# Editing a nanobody against a DUF5397 family protein

The starting design is a 124-residue nanobody modelled against a DUF5397 family protein from Acidithiobacillus.

Target: MPPLLENVLYNHEIRRVPMQPHIAGFPHPELIGTFRQFGPFGIPYQILKEGHDTVKGWTVEIEVPQTGERLEYPLKDALDDPEAR

Starting design: EVQLVESGGGLVRAGGSLRLSCAASLRLDEGTLQISGWFRQDPGKEREFVAAIIGSAGSTSYPDSVKGRFTISKDNARNAVYLQMNNLKPEDTAVYYCAVRQVNSARFEPYTYWGQGTQVTVSS

Predicted starting complex, target first:
């Protein structure tokens, strides 16, 4: 079976195109640098940079100015959180 | 599973004071950011934010309606949160709920735990 060693699909255009997926970039780069608040609690945080694209969605890295703590935080929750300032 | 239990509610005359306590049944996650807070609700109304405290150092937030009269505090050793309510007014009558929001980096979904509520009644 060596002649069919990818002969049918050595159409590398088809395989290469699907193997070079469109890299979905971080979907909300406009949030970087902005401040939001943890839900209804009135405690602000700053979105420092994009985090990771996980099976549960994107994350962001945030900093809490009042405590200096940094952590990963779900983007979906950041979008639902109120703007601060 | 964490359970939050409020205590310290009751009947008090206007101008009086009460101190609410909120104890967690288990120690909330160490190495996570916790936001503890108090909310209140009258029958037929939406739940209203009353106070929040974040971190072990204890930065706080209050709405104008209670600022200067209410103080939230935290006892990390007892895994407890308190609300000191002074100069109480009839408008402060409500069921008060303790809440804790955990922001856990190992789990990217924040959790908010709610207590069962404690009644505060301020008579004129």
């Amino acid at each position: 079976m060596p002649p069919l060693l990818e002969n049918v699909l050595y159409n590398h255009e088809i395989r290469r195109v699907p193997m070079q997926p469109h890299i979905a970039g971080f979907p909300h780069p406009e949030l970087i640098g902005t401040f939001r608040q943890f839900g209804p609690f009135g405690i602000p945080y700053q979105i420092l940079k994009e985090g990771h694209d996980t099976v549960k969605g994107w994350t962001v890295e945030i900093e809490v100015p009042q405590t200096g703590e940094r952590l990963e935080y779900p983007l979906k929750d950041a979008l639902d959180d109120p703007e601060a300032r | 599973e964490v359970q939050l239990v409020e205590s310290g509610g009751g009947l008090v005359r206007a101008g009086g004071s009460l101190r609410l306590s909120c104890a967690a049944s288990l120690r909330l996650d160490e190495g996570t950011l916790q936001i503890s807070g108090w909310f209140r609700q009258d029958p037929g109304k939406e739940r209203e934010f009353v106070a929040a405290i974040i971190g072990s150092a204890g930065s706080t937030s209050y709405p104008d309606s209670v600022k200067g009269r209410f103080t939230i505090s935290k006892d990390n050793a007892r895994n407890a949160v308190y609300l000191q309510m002074n100069n109480l007014k009839p408008e402060d009558t409500a069921v008060y709920y303790c809440a804790v929001r955990q922001v856990n980096s190992a789990r990217f979904e924040p959790y908010t735990y709610w207590g069962q509520g404690t009644q505060v009644t301020v008579s004129s």

Numbering runs sequentially along each chain, without an antibody scheme. All three CDR loops and framework residues F39 and F49 gather around a target loop bearing F38 and F41, while CDR3 also reaches target L71, Y73 and P74.

Structures and binding changes here are predictions, not measurements. Each design is compared with the baseline, the best so far. Residues are the binder's unless marked as the target's.

## I54→R

Q: In CDR2, I54 rests against target F38 and I43. Does I54→R hurt binding?

A: Yes, predicted binding suffers greatly, and no reliable pose emerges. A long, charged side chain probably suits these nonpolar neighbours poorly.

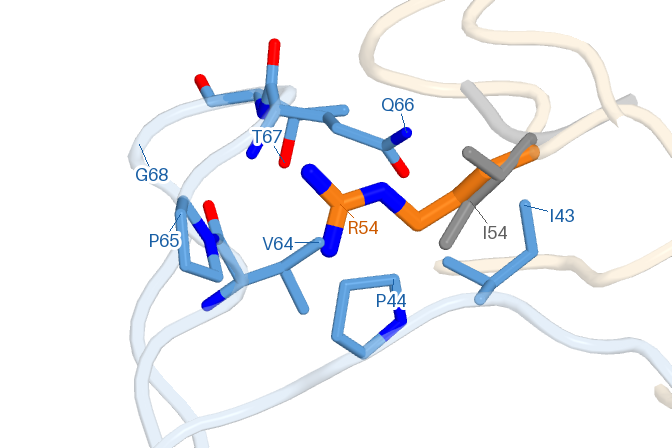
I54→R overlaid on the baseline pose near target I43 and Q66, with the old side chain gray, the new one orange and target residues blue. Throughout, dashed lines are the polar contacts of just the one model drawn; only those that persist from model to model count as bonds in the text.

## G37→R/T60→S

Q: G37 in CDR1 grazes target F41, and T60 in CDR2 grazes target Q66. Could G37→R/T60→S boost affinity?

A: No, predicted affinity drops sharply, leaving the pose uncertain. Arginine may not fit where glycine sat, though the edits are not separated.

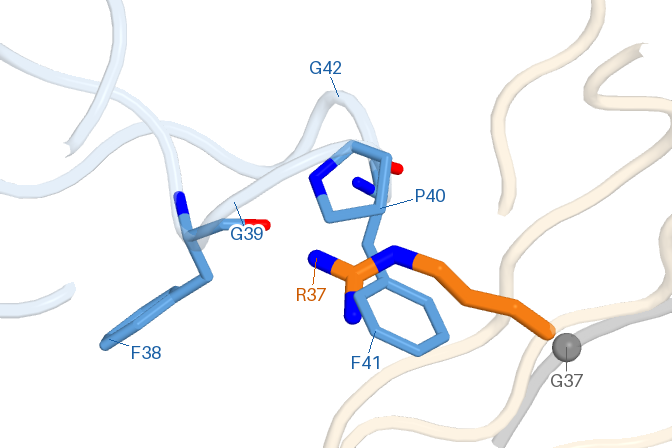
G37→R overlaid on the baseline pose near target F38 and F41.

## G37→Y

Q: How does G37→Y alone, at the edge of target F41, affect the favourability of binding?

A: It goes far down in the prediction, with no dependable pose. Both large replacements fare badly, suggesting little room here.

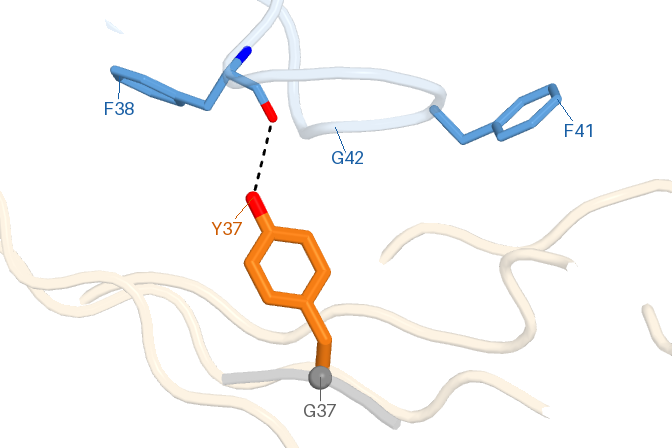
G37→Y beside target F38, F41 and G42.

## L33→F

Q: In CDR1, L33 lies against target F38 and L71. How would L33→F change the interaction?

A: It is predicted to strengthen it greatly, and this becomes the baseline. F33 keeps those partners and adds target V64 and E69, probably because a broad ring fills this largely nonpolar patch better. Elsewhere, I35 reaches target I43, and hydrogen bonds join the S56 backbone to target E69 and R101 to the target G39 backbone.

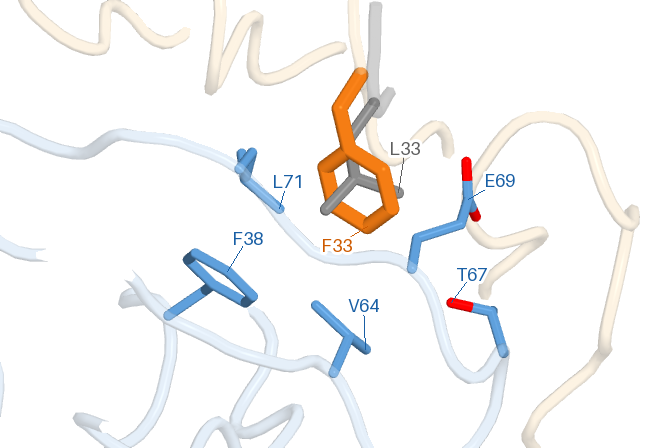
L33→F among target F38, V64, E69 and L71.

## A57→N/R101→Y

Q: A57 in CDR2 touches target T67. R101 in CDR3 contacts target F41, hydrogen-bonds to target Y73 and the G39 backbone, and pairs with target D81. Does A57→N/R101→Y weaken or strengthen binding?

A: It strengthens predicted binding, and both edits are kept. N57 still meets target T67 and hydrogen-bonds to the target Q66 backbone. Y101 gives up the salt bridge and backbone bond, but lies against target F38 and F41 and still bonds to target Y73. Aromatic packing, the new asparagine bond or both may explain the gain.

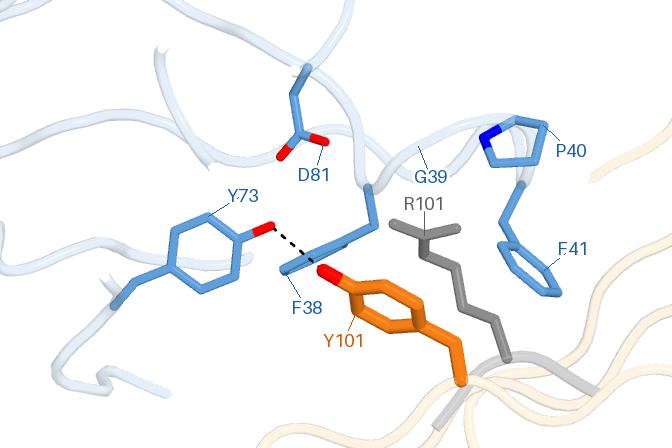
R101→Y among target F38, F41, Y73 and D81.

## F108→V/Y111→V

Q: In CDR3, F108 brushes target P74 and Y111 has no stable partner. Say whether F108→V/Y111→V hurts or helps.

A: Neither, by prediction, so the baseline stays. V108 meets target Y73 and P74, while V111 makes no lasting contact. Neither ring appears essential.

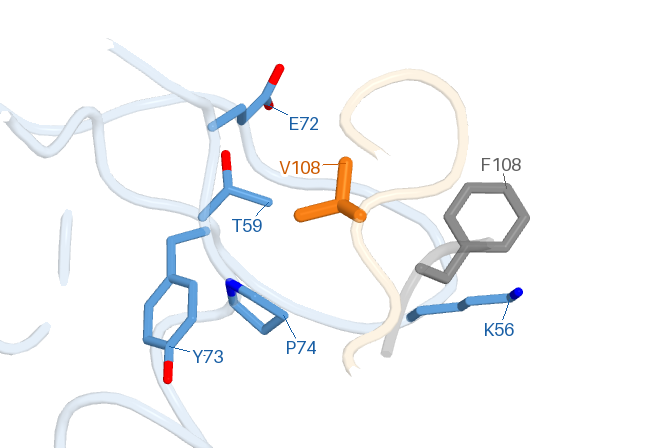
F108→V near target Y73 and P74.

## S61→N/Y101→N

Q: S61 hydrogen-bonds to the target G42 backbone, and Y101 engages target F38, F41 and Y73. Does S61→N/Y101→N hurt binding?

A: Yes, predicted binding suffers badly, and the pose is unresolved. Losing the tyrosine ring is a plausible cause, but N61 could contribute.

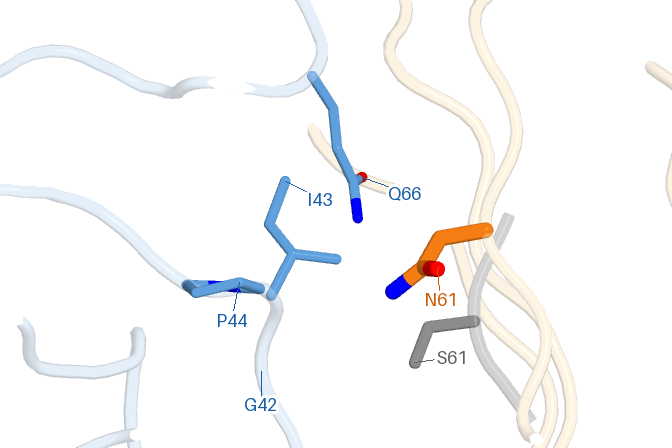
S61→N near target G42 and I43.

## I35→Y/N57→L

Q: I35 in CDR1 nestles among target F38, F41 and I43, and N57 bonds to the target Q66 backbone. Could I35→Y/N57→L boost affinity?

A: No, expected affinity falls steeply, with no trustworthy pose. Tyrosine may crowd the site, and leucine's side chain cannot hydrogen-bond; either could matter.

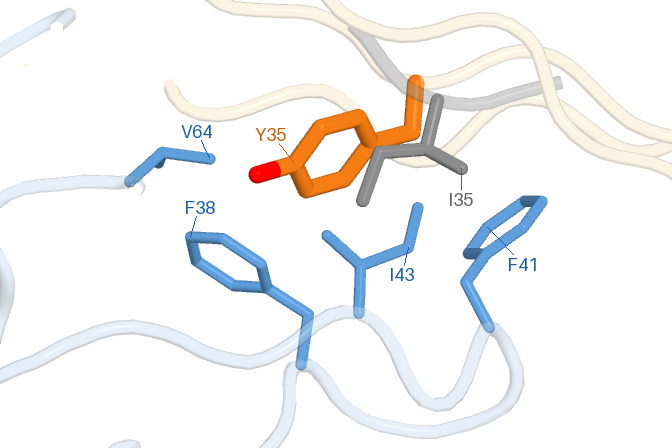
I35→Y among target F38, F41 and I43.

## S36→T/Y111→Q

Q: S36 in CDR1 skims target F41, and Y111 holds no steady contact. How does S36→T/Y111→Q affect the favourability of binding?

A: It is essentially unaffected in the prediction, and the baseline stands. Neither new residue engages the target consistently, which probably explains the tolerance.

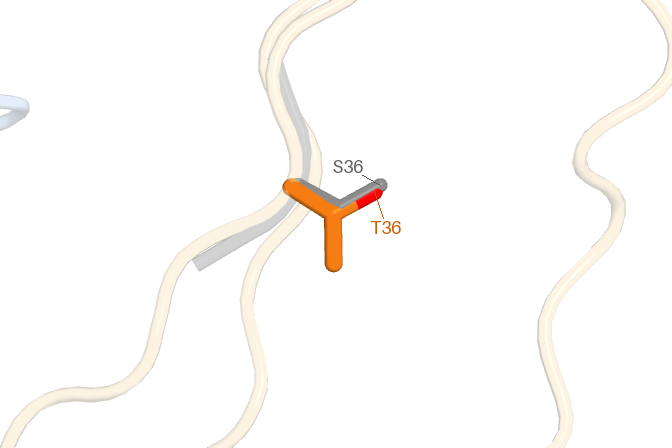
S36→T, with no target residue near enough to draw.

## I54→W/T112→M

Q: I54 now touches target I43, Q66 and T67, and T112 in CDR3 touches target F41. How would I54→W/T112→M change the interaction?

A: It is predicted to weaken it. M112 adds target P40, but W54 loses target T67. F49 and A52 part from target G42 and I43 respectively, and S56 loses a hydrogen bond to target E69. The added bulk may displace neighbouring residues.

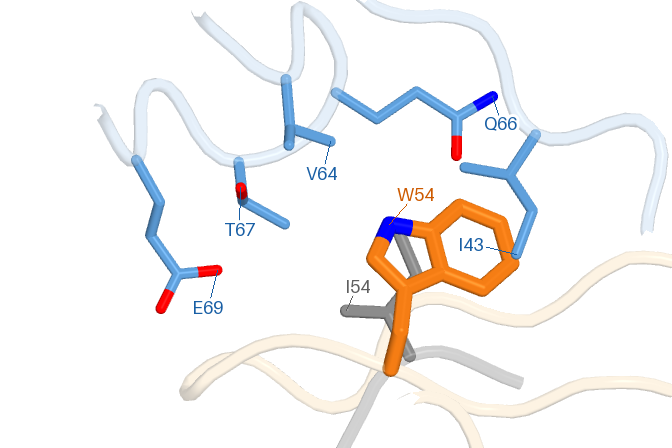
I54→W near target I43, Q66 and T67.

## F33→H

Q: F33 covers target F38, V64, E69 and L71. Does F33→H weaken or strengthen binding?

A: It weakens predicted binding. H33 holds none of those contacts steadily, suggesting that a smaller, more polar ring cannot supply the hydrophobic surface this patch favors.

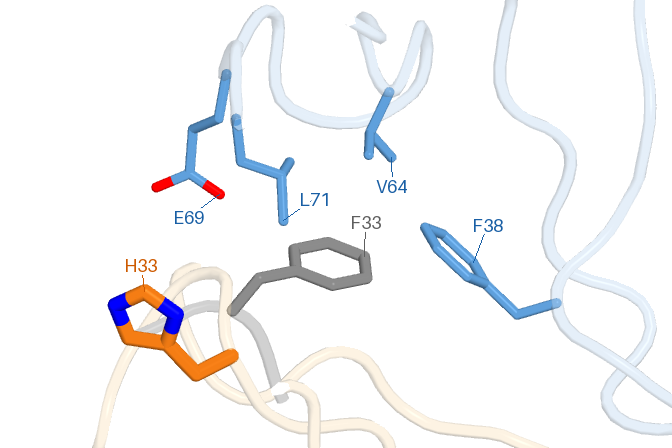
F33→H near target F38, V64, E69 and L71.

## A52→F/S59→N

Q: In CDR2, A52 touches target I43 and S59 touches target Q66. Say whether A52→F/S59→N hurts or helps.

A: It hurts predicted binding severely. F52 adds target F41 and N59 bonds to the target Q66 backbone, but T60 and S61 lose their hydrogen bonds to target Q66 and G42. The larger side chains may push this stretch out of position.

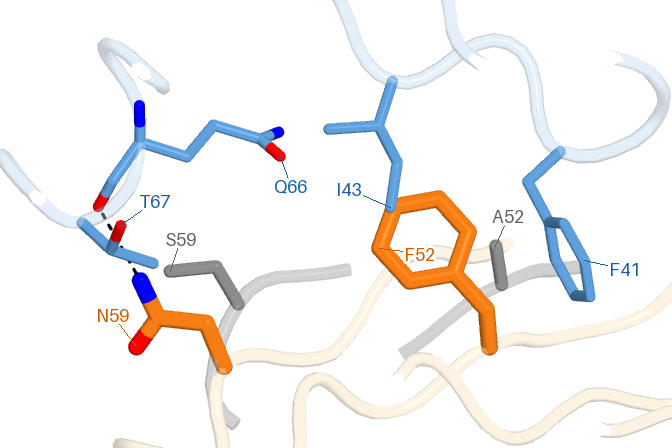
A52→F/S59→N near target F41, I43 and Q66.

## F108→T

Q: F108 only brushes target P74. Does F108→T hurt binding?

A: No, it is predicted to be essentially neutral and is not kept. T108 meets target E72 instead, apparently trading one minor contact for another.

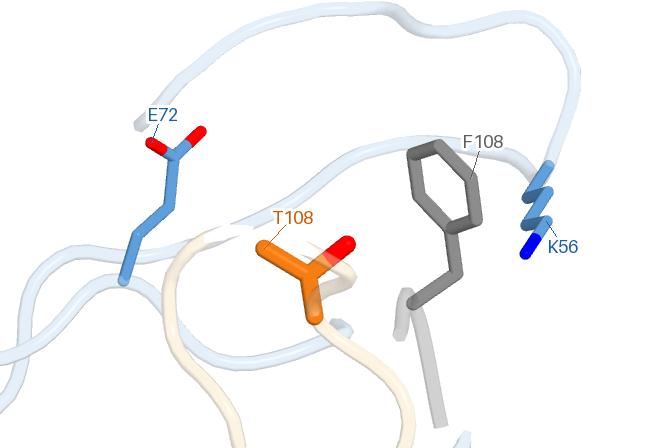
F108→T near target K56 and E72.

## I54→Y/S61→Y

Q: I54 contacts target I43, Q66 and T67, and S61 bonds to the target G42 backbone. Could I54→Y/S61→Y boost affinity?

A: No, predicted affinity falls. Y54 keeps its partners and the S56 backbone bonds to target E69, but Y61 touches target G42 without a hydrogen bond. N57 also loses its bond to target Q66. Crowding in CDR2 is again plausible.

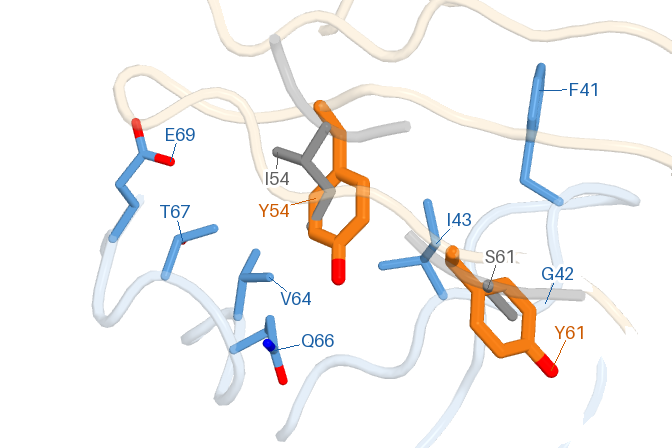
I54→Y/S61→Y near target G42, I43, Q66 and T67.

## F108→T/P110→V

Q: F108 skims target P74, while P110 sits against target Y73, P74 and D77. How does F108→T/P110→V affect the favourability of binding?

A: It goes up in the prediction, making this the baseline. V110 keeps proline's partners, T108 meets target K56 and P74, and S105 gains a hydrogen bond to the target E72 backbone. F108→T alone was neutral, so the gain points to P110→V or the pairing. Removing proline's constraint may let CDR3 settle better.

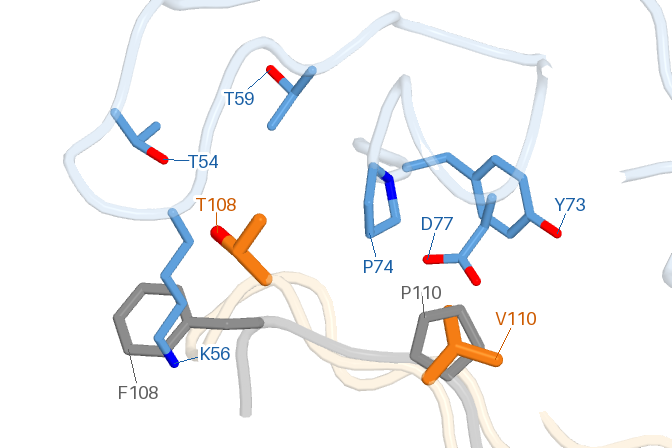
F108→T/P110→V near target K56, Y73, P74 and D77.

## F33→G/V110→W

Q: F33 spans target F38, V64, E69 and L71, and V110 meets target Y73, P74 and D77. How would F33→G/V110→W change the interaction?

A: It is predicted to weaken it greatly. G33 only grazes target L71, although T32 picks up target E69 and L71. W110 swaps target D77 for L71, while V103 loses target L71 and Y73, and S105 loses its new bond. A vacated patch and a crowded CDR3 may both contribute.

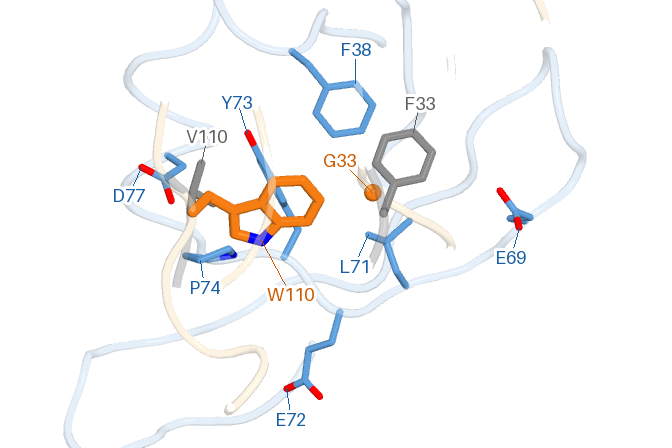
F33→G/V110→W near target F38, L71, Y73 and P74.

## I35→M/Y101→A

Q: I35 and Y101 both lie against target F38 and F41. Does I35→M/Y101→A weaken or strengthen binding?

A: It weakens predicted binding drastically, and no convincing pose remains. Alanine lacks tyrosine's ring and hydroxyl, a likely cost, though methionine's share is unknown.

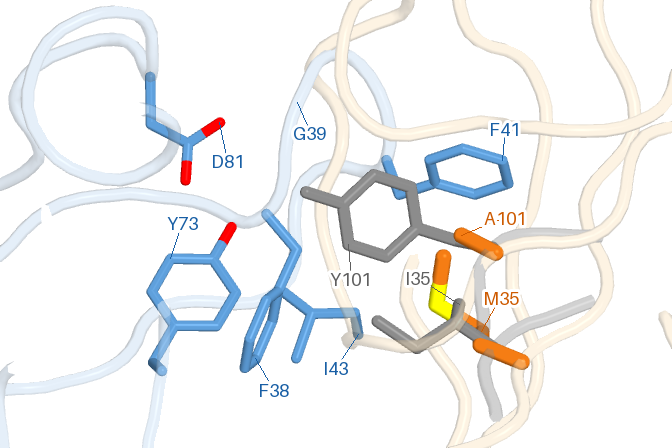
I35→M/Y101→A overlaid on the baseline pose near target F38, F41 and Y73.

## S36→T

Q: S36 makes only glancing contact with target F41. Say whether S36→T alone hurts or helps.

A: Neither; predicted binding holds level and the baseline stays. T36 makes the same faint contact, so its extra methyl group seems to add little.

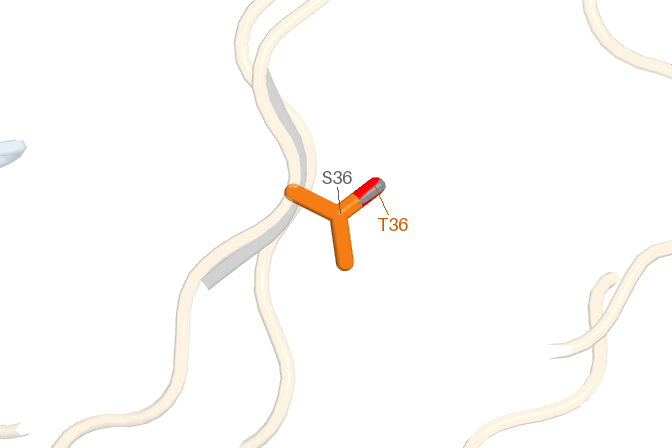
S36→T, with no target residue in drawing range.

## What this target wants from a binder

The best design carries L33→F/A57→N/R101→Y/F108→T/P110→V. It has a confidently modelled interface and far better predicted binding than the starting design.

Final design: EVQLVESGGGLVRAGGSLRLSCAASLRLDEGTFQISGWFRQDPGKEREFVAAIIGSNGSTSYPDSVKGRFTISKDNARNAVYLQMNNLKPEDTAVYYCAVYQVNSARTEVYTYWGQGTQVTVSS

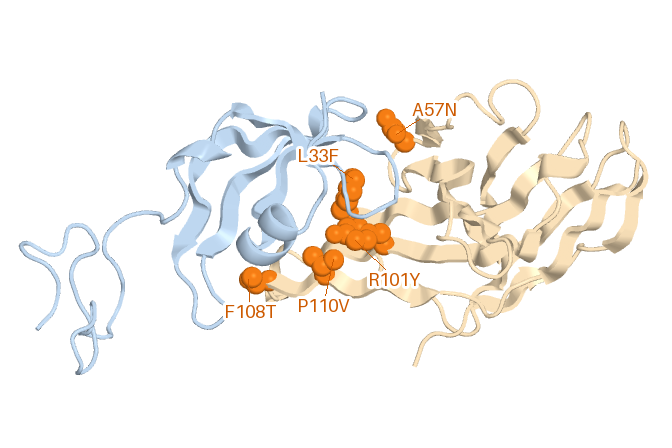
The final complex, with the target pale blue, the binder pale orange and the changed side chains as orange spheres.

The predictions favor hydrophobic cover for target F38, F41 and I43, shared among F33, I35, F39, F49, A52, I54 and Y101. Phenylalanine at 33, which also reaches target V64 and L71, is the clearest single gain. Tyrosine at 101 combines aromatic packing with a hydrogen bond to target Y73, though it was never edited alone.

Around that core, they favor compact CDR2 residues, with polar S56, N57, T60 and S61 hydrogen-bonding to target E69, Q66 and G42. In CDR3, modest nonpolar side chains at 103 and 110 suit target L71, Y73 and P74, while S105 bonds to the target E72 backbone. Positions 36, 108 and 111 tolerate the replacements tried.

They disfavor bulk at 37, arginine at 54 and a smaller, more polar residue at 33. On the weaker evidence of paired edits, they also argue against large rings at 35, 52, 54, 61 and 110, and against shrinking Y101.